# A nanobody against an archaeal DUF309 protein

A methionine lies in the middle of a helical face of the target, a DUF309 domain-containing protein from Archaea, offering its flexible, nonpolar side chain to a nanobody. All structures and binding outcomes here are computational estimates, and none has been measured.

Target sequence: MTTPLPLNDVEMALLMVGISEFNNGRYWQAHEEWEDLWKRLKVDFPEPQYKALQGLIQCAALLYQYQKENPRGVSNMWSKLCEKMGRPGNLKFTYLWGIDVGHLLAKIESYFIAANNADWNLNCNLVQIHLSEELKVDGI

Starting nanobody: QVQLVESGGGLVRTGGSLRLSCAASGSVTSKSVFKWYRQAPGLQREWIATIINKEAILYASSVEGRFTGSRENEETVYLYLNNLEPEDTAVYYCEVILWPTVPAYWGQGTQVTVSS

Structure prediction before any mutation:
């Protein structure tokens, strides 16, 4: 697995702002905040950085489309985010800037499955992103 | 478990200046991110600035060049409002986003009124 490079303070702050919007169920706003971060990363390229962020943007877009009861939108976003981040059980990276990608994708997959069964009753706010400190040794 | 208190609002004439303060109490650290918003009557909340640290501050295009943010320390940020116009009349709010769990807390707001 390839791990994207660490974010600088400005980039991490933009990530945090988007996570706050995401955790409050404002998925379109989270998408917009992370697009501002993506624009900064794209200028300075490395590819793993901006591809990983595209995956996060697509997680937010998926939940937005789920709220709109748009099954094609959900399926399109699921396909795109898996290209960026991998699938549950075969991830391209384990952590993304302190985010547990495996846990996030497992939660998002439930919404993809539900949408494919025309089940729009899941509460999207149950998907919460929490940052971990990678310097906490021994996986706690 | 964080309380925010905004202050420094008031009545000022067009072209005037004010300094707004936001003081946090509780579990705020140097990694916490402060934001300023404003809300005029009947309008949506508008983002003004994001104060990351002493050197890294982002501004909305509508206020860039007129408003200046600063971070005094871990618990206190300022917003300097210059060349105020009647359109700047609003309640100004401070928000803090904590690390690492990323909860957000809001203050009660401080009124800024700009008279012609």
């Amino acid at each position: 697995m390839t791990t994207p490079l660490p974010l600088n303070d400005v980039e991490m702050a933009l990530l945090m702002v988007g996570i706050s919007e995401f955790n409050n169920g404002r998925y379109w706003q989270a998408h917009e905040e992370w697009e501002d971060l993506w624009k900064r990363l794209k200028v300075d390229f490395p590819e793993p950085q901006y591809k990983a962020l595209q995956g996060l943007i697509q997680c937010a877009a998926l939940l937005y489309q789920y709220q709109k009861e748009n099954p094609r939108g959900v399926s399109n976003m699921w396909s795109k985010l898996c290209e960026k981040m991998g699938r549950p059980g075969n991830l391209k990276f384990t952590y993304l800037w302190g985010i547990d990608v495996g846990h996030l994708l497992a939660k998002i997959e439930s919404y993809f499955i539900a949408a494919n069964n025309a089940d729009w009753n899941l509460n999207c706010n149950l998907v919460q992103i929490h940052l971990s400190e990678e310097l906490k040794v021994d996986g706690i | 478990q964080v309380q925010l208190v905004e202050s420094g609002g008031g009545l000022v004439r067009t072209g005037g200046s004010l300094r707004l303060s936001c003081a946090a109490s509780g579990s705020v650290t140097s990694k916490s991110v402060f934001k300023w918003y404003r809300q005029a009557p009947g309008l949506q909340r508008e983002w003004i600035a994001t104060i990351i640290n002493k050197e890294a501050i982002l501004y909305a295009s509508s206020v860039e060049g007129r408003f200046t943010g600063s971070r005094e320390n871990e618990e206190t940020v300022y917003l300097y409002l210059n060349n105020l116009e009647p359109e700047d009349t609003a309640v100004y709010y401070c928000e803090v986003i904590l690390w690492p769990t990323v909860p957000a807390y809001w203050g009660q707001g401080t009124q800024v009124t700009v008279s012609s």

Numbering is sequential along each chain, not by an antibody scheme. The methionine is target Met16, and binder Val33 in CDR1 and Trp99 and Val102 in CDR3 all start in contact with it. Every substitution is in the binder, and each variant is compared with the working design, the best one so far.

## CDR1 and the target's helical face

What does p.Lys35Arg do?

It is predicted to improve binding. Binder Lys35 rests against target Val17, and arginine keeps that contact while adding salt bridges to target Glu21 and Glu33. Its broad guanidinium group probably spans the two carboxylates better than lysine's single amine can. Although binder Pro100 loses its packing against target Leu131, Arg35 enters the working design.

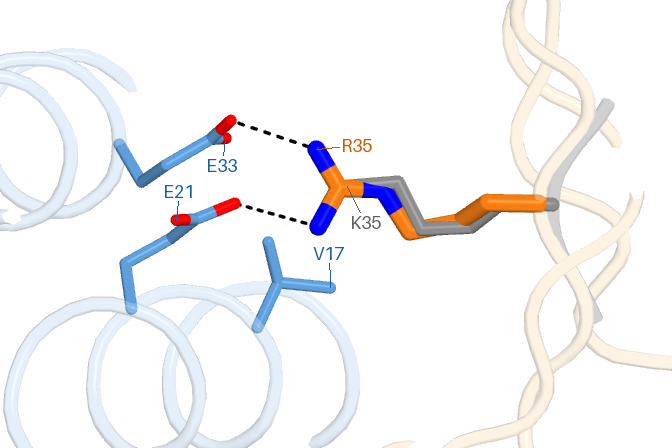
The p.Lys35Arg site, with the old side chain in gray, the new one in orange, and target Val17, Glu21 and Glu33 in blue. These views use one predicted model apiece and draw its polar contacts as dashes; the description keeps to bonds found in a majority of the models.

## CDR3 at the target's loop, and position 35

How does p.Pro100Ile fare?

It ranks far worse. In the working design, binder Pro100 lies against target Glu133, but the variant cannot be placed reliably on the target. Proline restricts the backbone, so isoleucine may change the shape of CDR3 even though both are nonpolar.

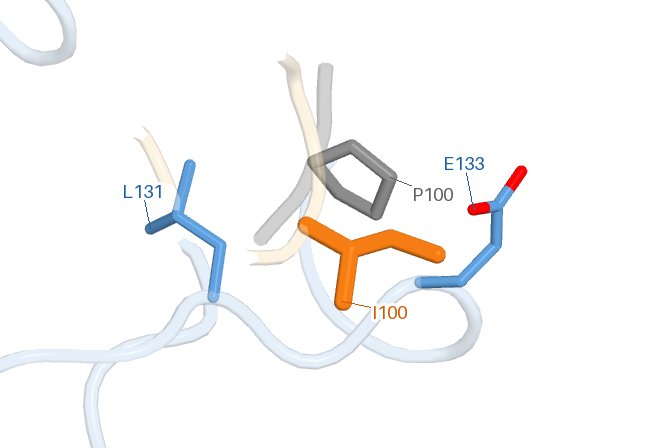
The p.Pro100Ile substitution beside target Leu131 and Glu133.

What follows from two arginines, p.Trp99Arg + p.Pro100Arg?

The result is a large predicted loss. Binder Trp99 normally nestles among target Met12, Met16 and Leu131, with Pro100 alongside at target Glu133. The variant has no dependable binding geometry. Putting charge into a nonpolar patch is a plausible cause, but this pair cannot separate the two substitutions.

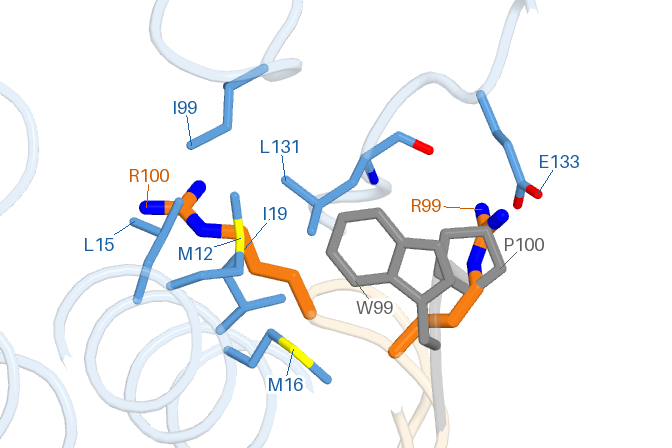
The p.Trp99Arg + p.Pro100Arg variant laid onto the earlier pose, near target Met12, Met16, Leu131 and Glu133.

How does p.Arg35Lys + p.Pro100Arg compare?

It is computed to be strongly unfavorable. It replaces both the arginine that bridges target Glu21 and Glu33 and the proline beside target Glu133, and its own contacts are uncertain. Lysine has already ranked below arginine at position 35, so that reversal probably contributes.

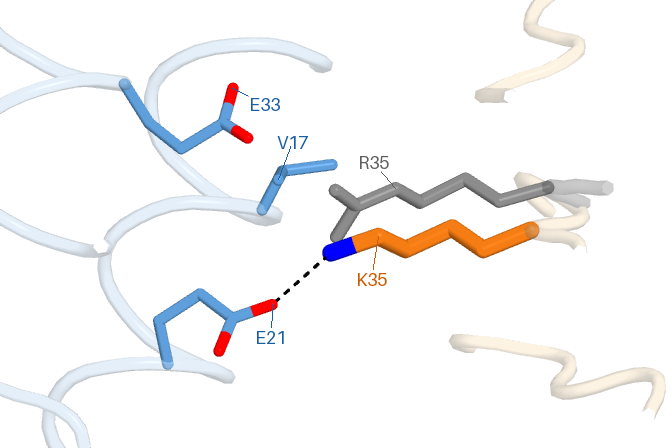
The p.Arg35Lys substitution with target Val17, Glu21 and Glu33.

What happens with p.Trp99Arg alone?

This variant ranks far worse. The indole's contacts with target Met12, Met16 and Leu131 give way to an unresolved arrangement, so this substitution is enough for a large predicted loss even with Pro100 intact. Arginine is long and partly flat, but its charge probably makes it a poor cover for methionine and leucine.

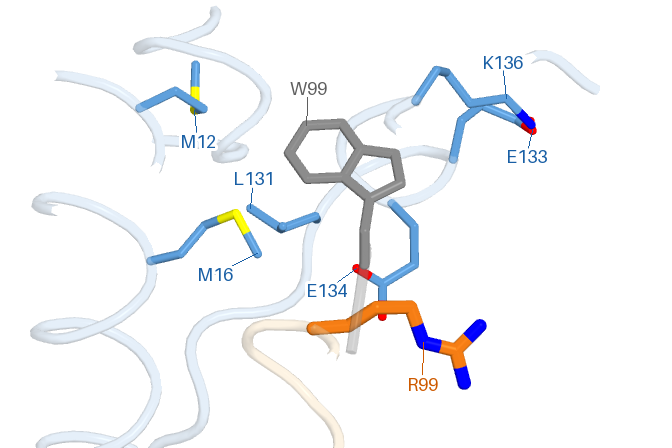
The p.Trp99Arg site among target Met12, Met16, Leu131 and Glu133.

## Side chains across the three CDRs

In CDR2, what is the effect of p.Leu58Glu?

It is predicted to be strongly deleterious. Binder Leu58 leans on target Val10, whereas the glutamate variant has no trustworthy placement. A carboxylate is costly to remove from water, and a valine neighbor would offer it little in return.

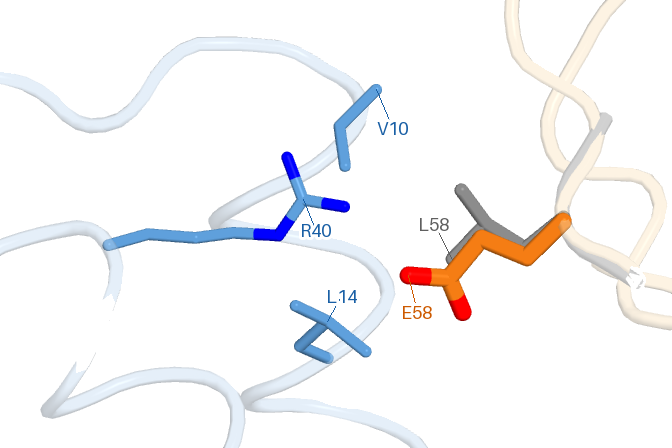
The p.Leu58Glu variant laid onto the earlier pose, with target Val10, Leu14 and Arg40.

Where does p.Lys31Val, in CDR1, rank?

It ranks worse. Binder Lys31 only grazes target Met16, and valine makes no consistent contact with the target. Elsewhere, binder Trp99 gains a contact with target Leu135. These changes do not readily explain the loss.

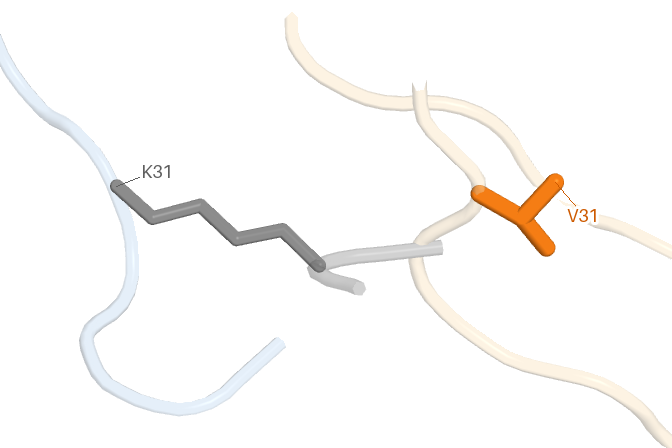
The p.Lys31Val site, with the old binder laid onto the new pose and no target residue close enough to draw.

What does p.Pro100Val do in CDR3?

It is predicted to impair binding. Proline's contact with target Glu133 has no clear replacement, because the modelled complex is uncertain. Valine, like isoleucine, branches next to the backbone and may suit this loop poorly, although its penalty is smaller.

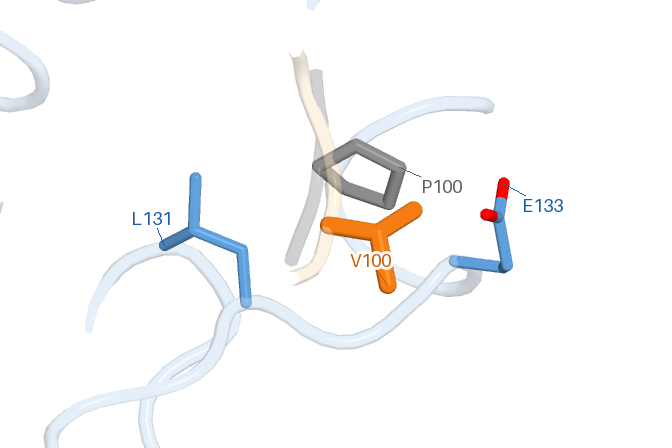
The p.Pro100Val substitution near target Leu131 and Glu133.

How does histidine fare in p.Arg35His?

A large predicted loss follows. Binder Arg35 touches target Val17 and pairs with Glu21 and Glu33, while the histidine variant finds no well-defined position. Histidine is shorter and mostly uncharged at neutral pH, so it is unlikely to reproduce those salt bridges.

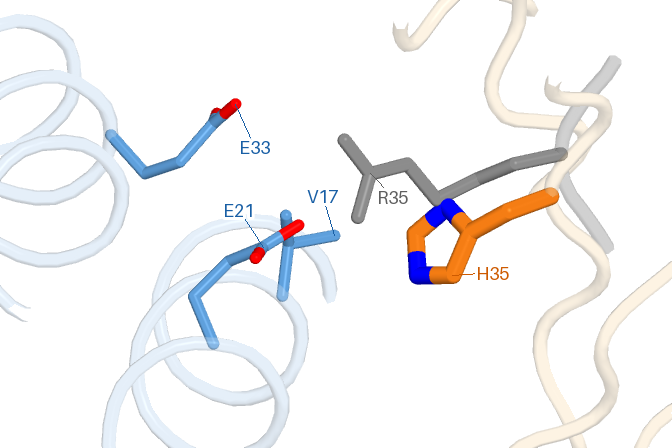
The p.Arg35His site with target Val17, Glu21 and Glu33.

What comes of p.Val33Ala?

It is computed to be highly unfavorable. Binder Val33 fits against target Ala13 and Met16, and with alanine the docking becomes unreliable. Removing two methyl groups may leave a gap that the target's own small alanine cannot fill.

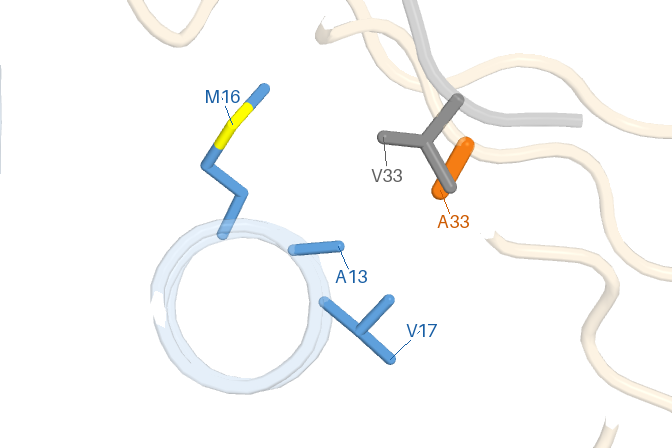
The p.Val33Ala substitution facing target Ala13, Met16 and Val17.

What about p.Arg35Val + p.Thr101Ser?

The pair ranks worse. In the working design, Arg35 forms its salt bridges and Thr101 makes a backbone hydrogen bond to target His130. The variant's contacts cannot be read with confidence. Valine cannot pair with a glutamate, which suggests a cause, but the serine's share is unknown.

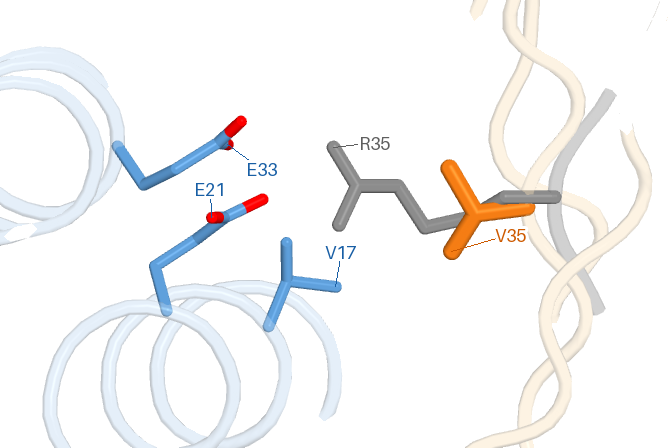
The p.Arg35Val substitution beside target Val17, Glu21 and Glu33.

How does p.Pro100Arg behave by itself?

It is predicted to be deleterious. Arginine keeps proline's contact with target Glu133 and makes a main-chain hydrogen bond with the backbone of target Leu131. Binder Thr101 also settles against target His130, and binder framework Arg45 is no longer near the like charge of target Arg26. These changes look helpful and so do not explain the outcome. All three replacements for Pro100 rank lower, which suggests that its backbone constraint matters.

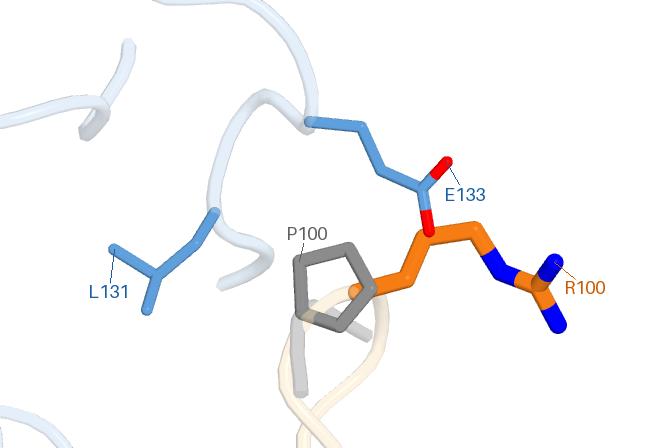
The p.Pro100Arg site with target Leu131 and Glu133.

## CDR3 along the helix, and position 58

What does p.Ala104Asn change?

It brings a predicted gain. Binder Ala104 only brushes target Ser20, whereas asparagine forms a hydrogen bond to target Asn24. The longer amide side chain appears to reach a polar partner one helical turn farther along. Asn104 joins Arg35 in the working design.

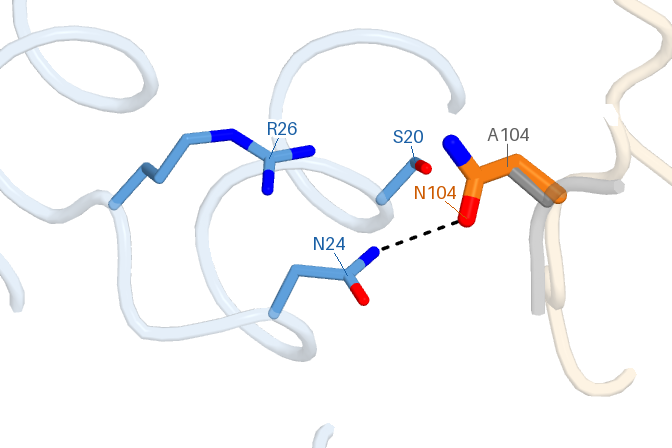
The p.Ala104Asn substitution near target Ser20, Asn24 and Arg26.

How does p.Leu58Met + p.Ile97Val fare?

It ranks far worse. Binder position 58 trades target Val10 for Leu14, while position 97 keeps target Ser20 but trades Val17 for Met16. Both side chains remain nonpolar and in contact, so the size of the loss is not obvious from the contacts. Exact shape may matter, but neither substitution can be blamed alone.

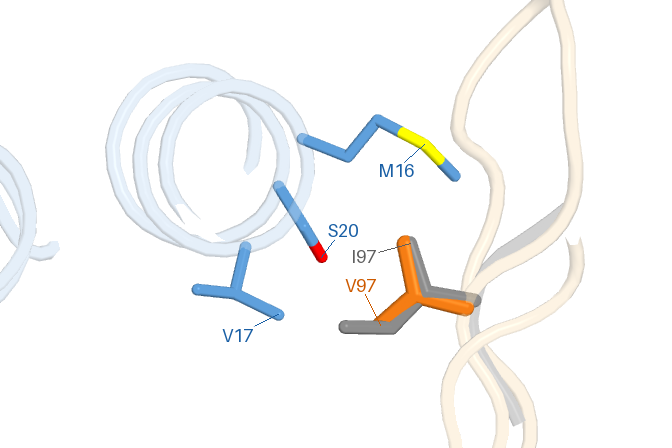
The p.Ile97Val substitution against target Met16, Val17 and Ser20.

What is the effect of p.Val102Arg?

It is predicted to impair binding severely. Binder Val102 sits among target Met16, Ile19, Ser20 and Leu131, and no convincing complex emerges with arginine. This mostly nonpolar spot probably cannot accommodate a long, charged side chain.

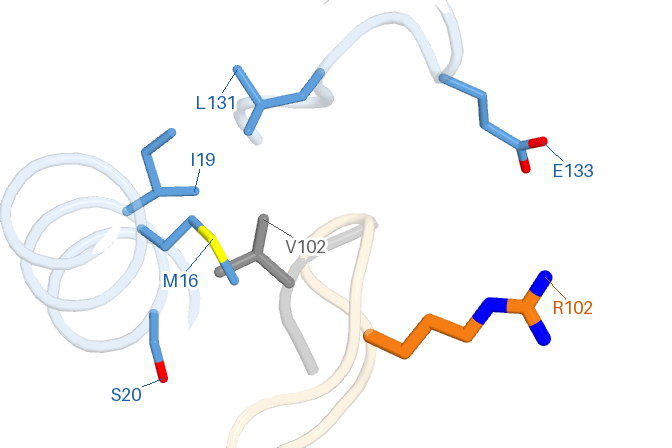
The p.Val102Arg site among target Met16, Ile19, Ser20 and Leu131.

What is the effect of p.Val102Ala + p.Pro103Gln?

The pair is predicted to be beneficial. Alanine gives up valine's contacts with target Met16 and Leu131, stays against Ile19 and Ser20, and adds a backbone hydrogen bond to Ser20. Binder position 103 makes no lasting target contact as either proline or glutamine, and binder Pro100 loses a backbone hydrogen bond with target Leu131. A smaller side chain, a freer backbone or both may let CDR3 settle closer to the helix. Both substitutions are carried forward, with their separate contributions unknown.

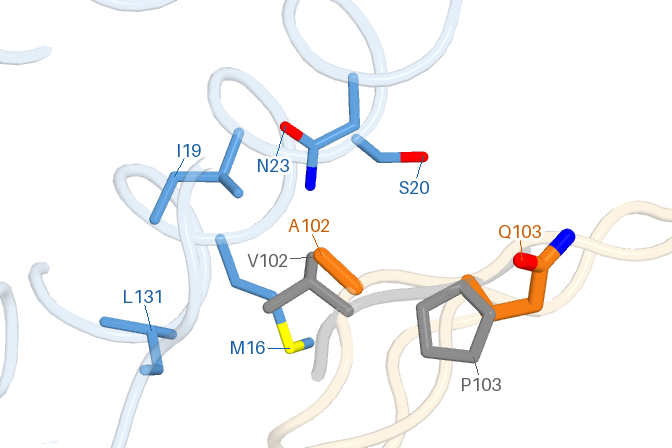
The p.Val102Ala + p.Pro103Gln pair with target Met16, Ile19, Ser20, Asn23 and Leu131.

What happens when one aromatic residue replaces another in p.Trp99Tyr?

The exchange is computed to be strongly unfavorable. Tyrosine still meets target Met16 and Leu131, but it loses Met12 and touches Glu133 instead. Its smaller ring, tipped with a hydroxyl, probably covers the nonpolar patch less fully than the indole does.

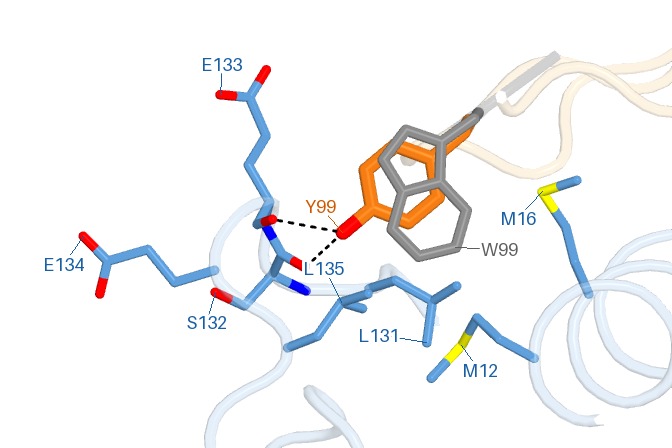
The p.Trp99Tyr substitution among target Met12, Met16, Leu131 and Glu133.

## The interface as a whole

The best design overall carries p.Lys35Arg + p.Val102Ala + p.Pro103Gln + p.Ala104Asn. It ranks far better than the starting nanobody, and its interface is predicted with confidence.

Final sequence: QVQLVESGGGLVRTGGSLRLSCAASGSVTSKSVFRWYRQAPGLQREWIATIINKEAILYASSVEGRFTGSRENEETVYLYLNNLEPEDTAVYYCEVILWPTAQNYWGQGTQVTVSS

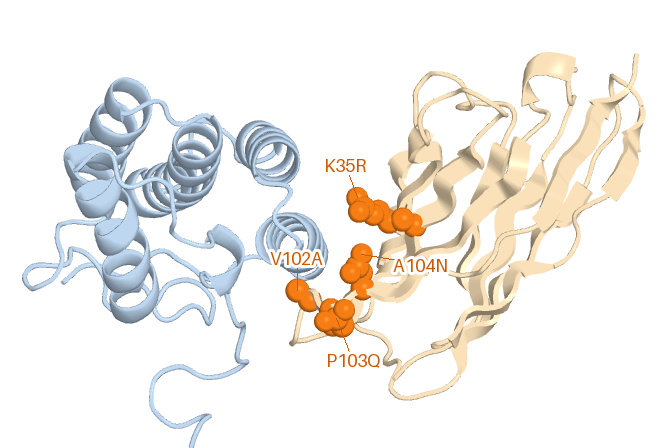
The whole final complex, with the target in pale blue, the binder in pale orange and the side chains that differ from the start as orange spheres.

The predictions favor a closely fitted nonpolar center. Binder Trp99 covers target Met12, Met16 and Leu131, binder Val33 meets target Ala13 and Met16, and binder Ile97 lies across target Met16, Val17 and Ser20. In CDR2, Ile52, which is never varied, contacts target Val10, Ala13 and Leu14, while Leu58 ends up against target Leu14 and Arg40.

Around that center, they favor polar groups with suitable reach: arginine at binder position 35 for target Glu21 and Glu33, and asparagine at 104 for target Asn24. CDR3 ranks best with proline kept at 100 and with a small alanine at 102, accompanied by glutamine at 103.

The changes to avoid are charge at binder positions 58, 99 and 102, smaller side chains at 33 and 99, and replacement of Arg35 or Pro100. Even conservative substitutions deserve caution, since this target appears to select for the shape of a side chain as well as its chemistry.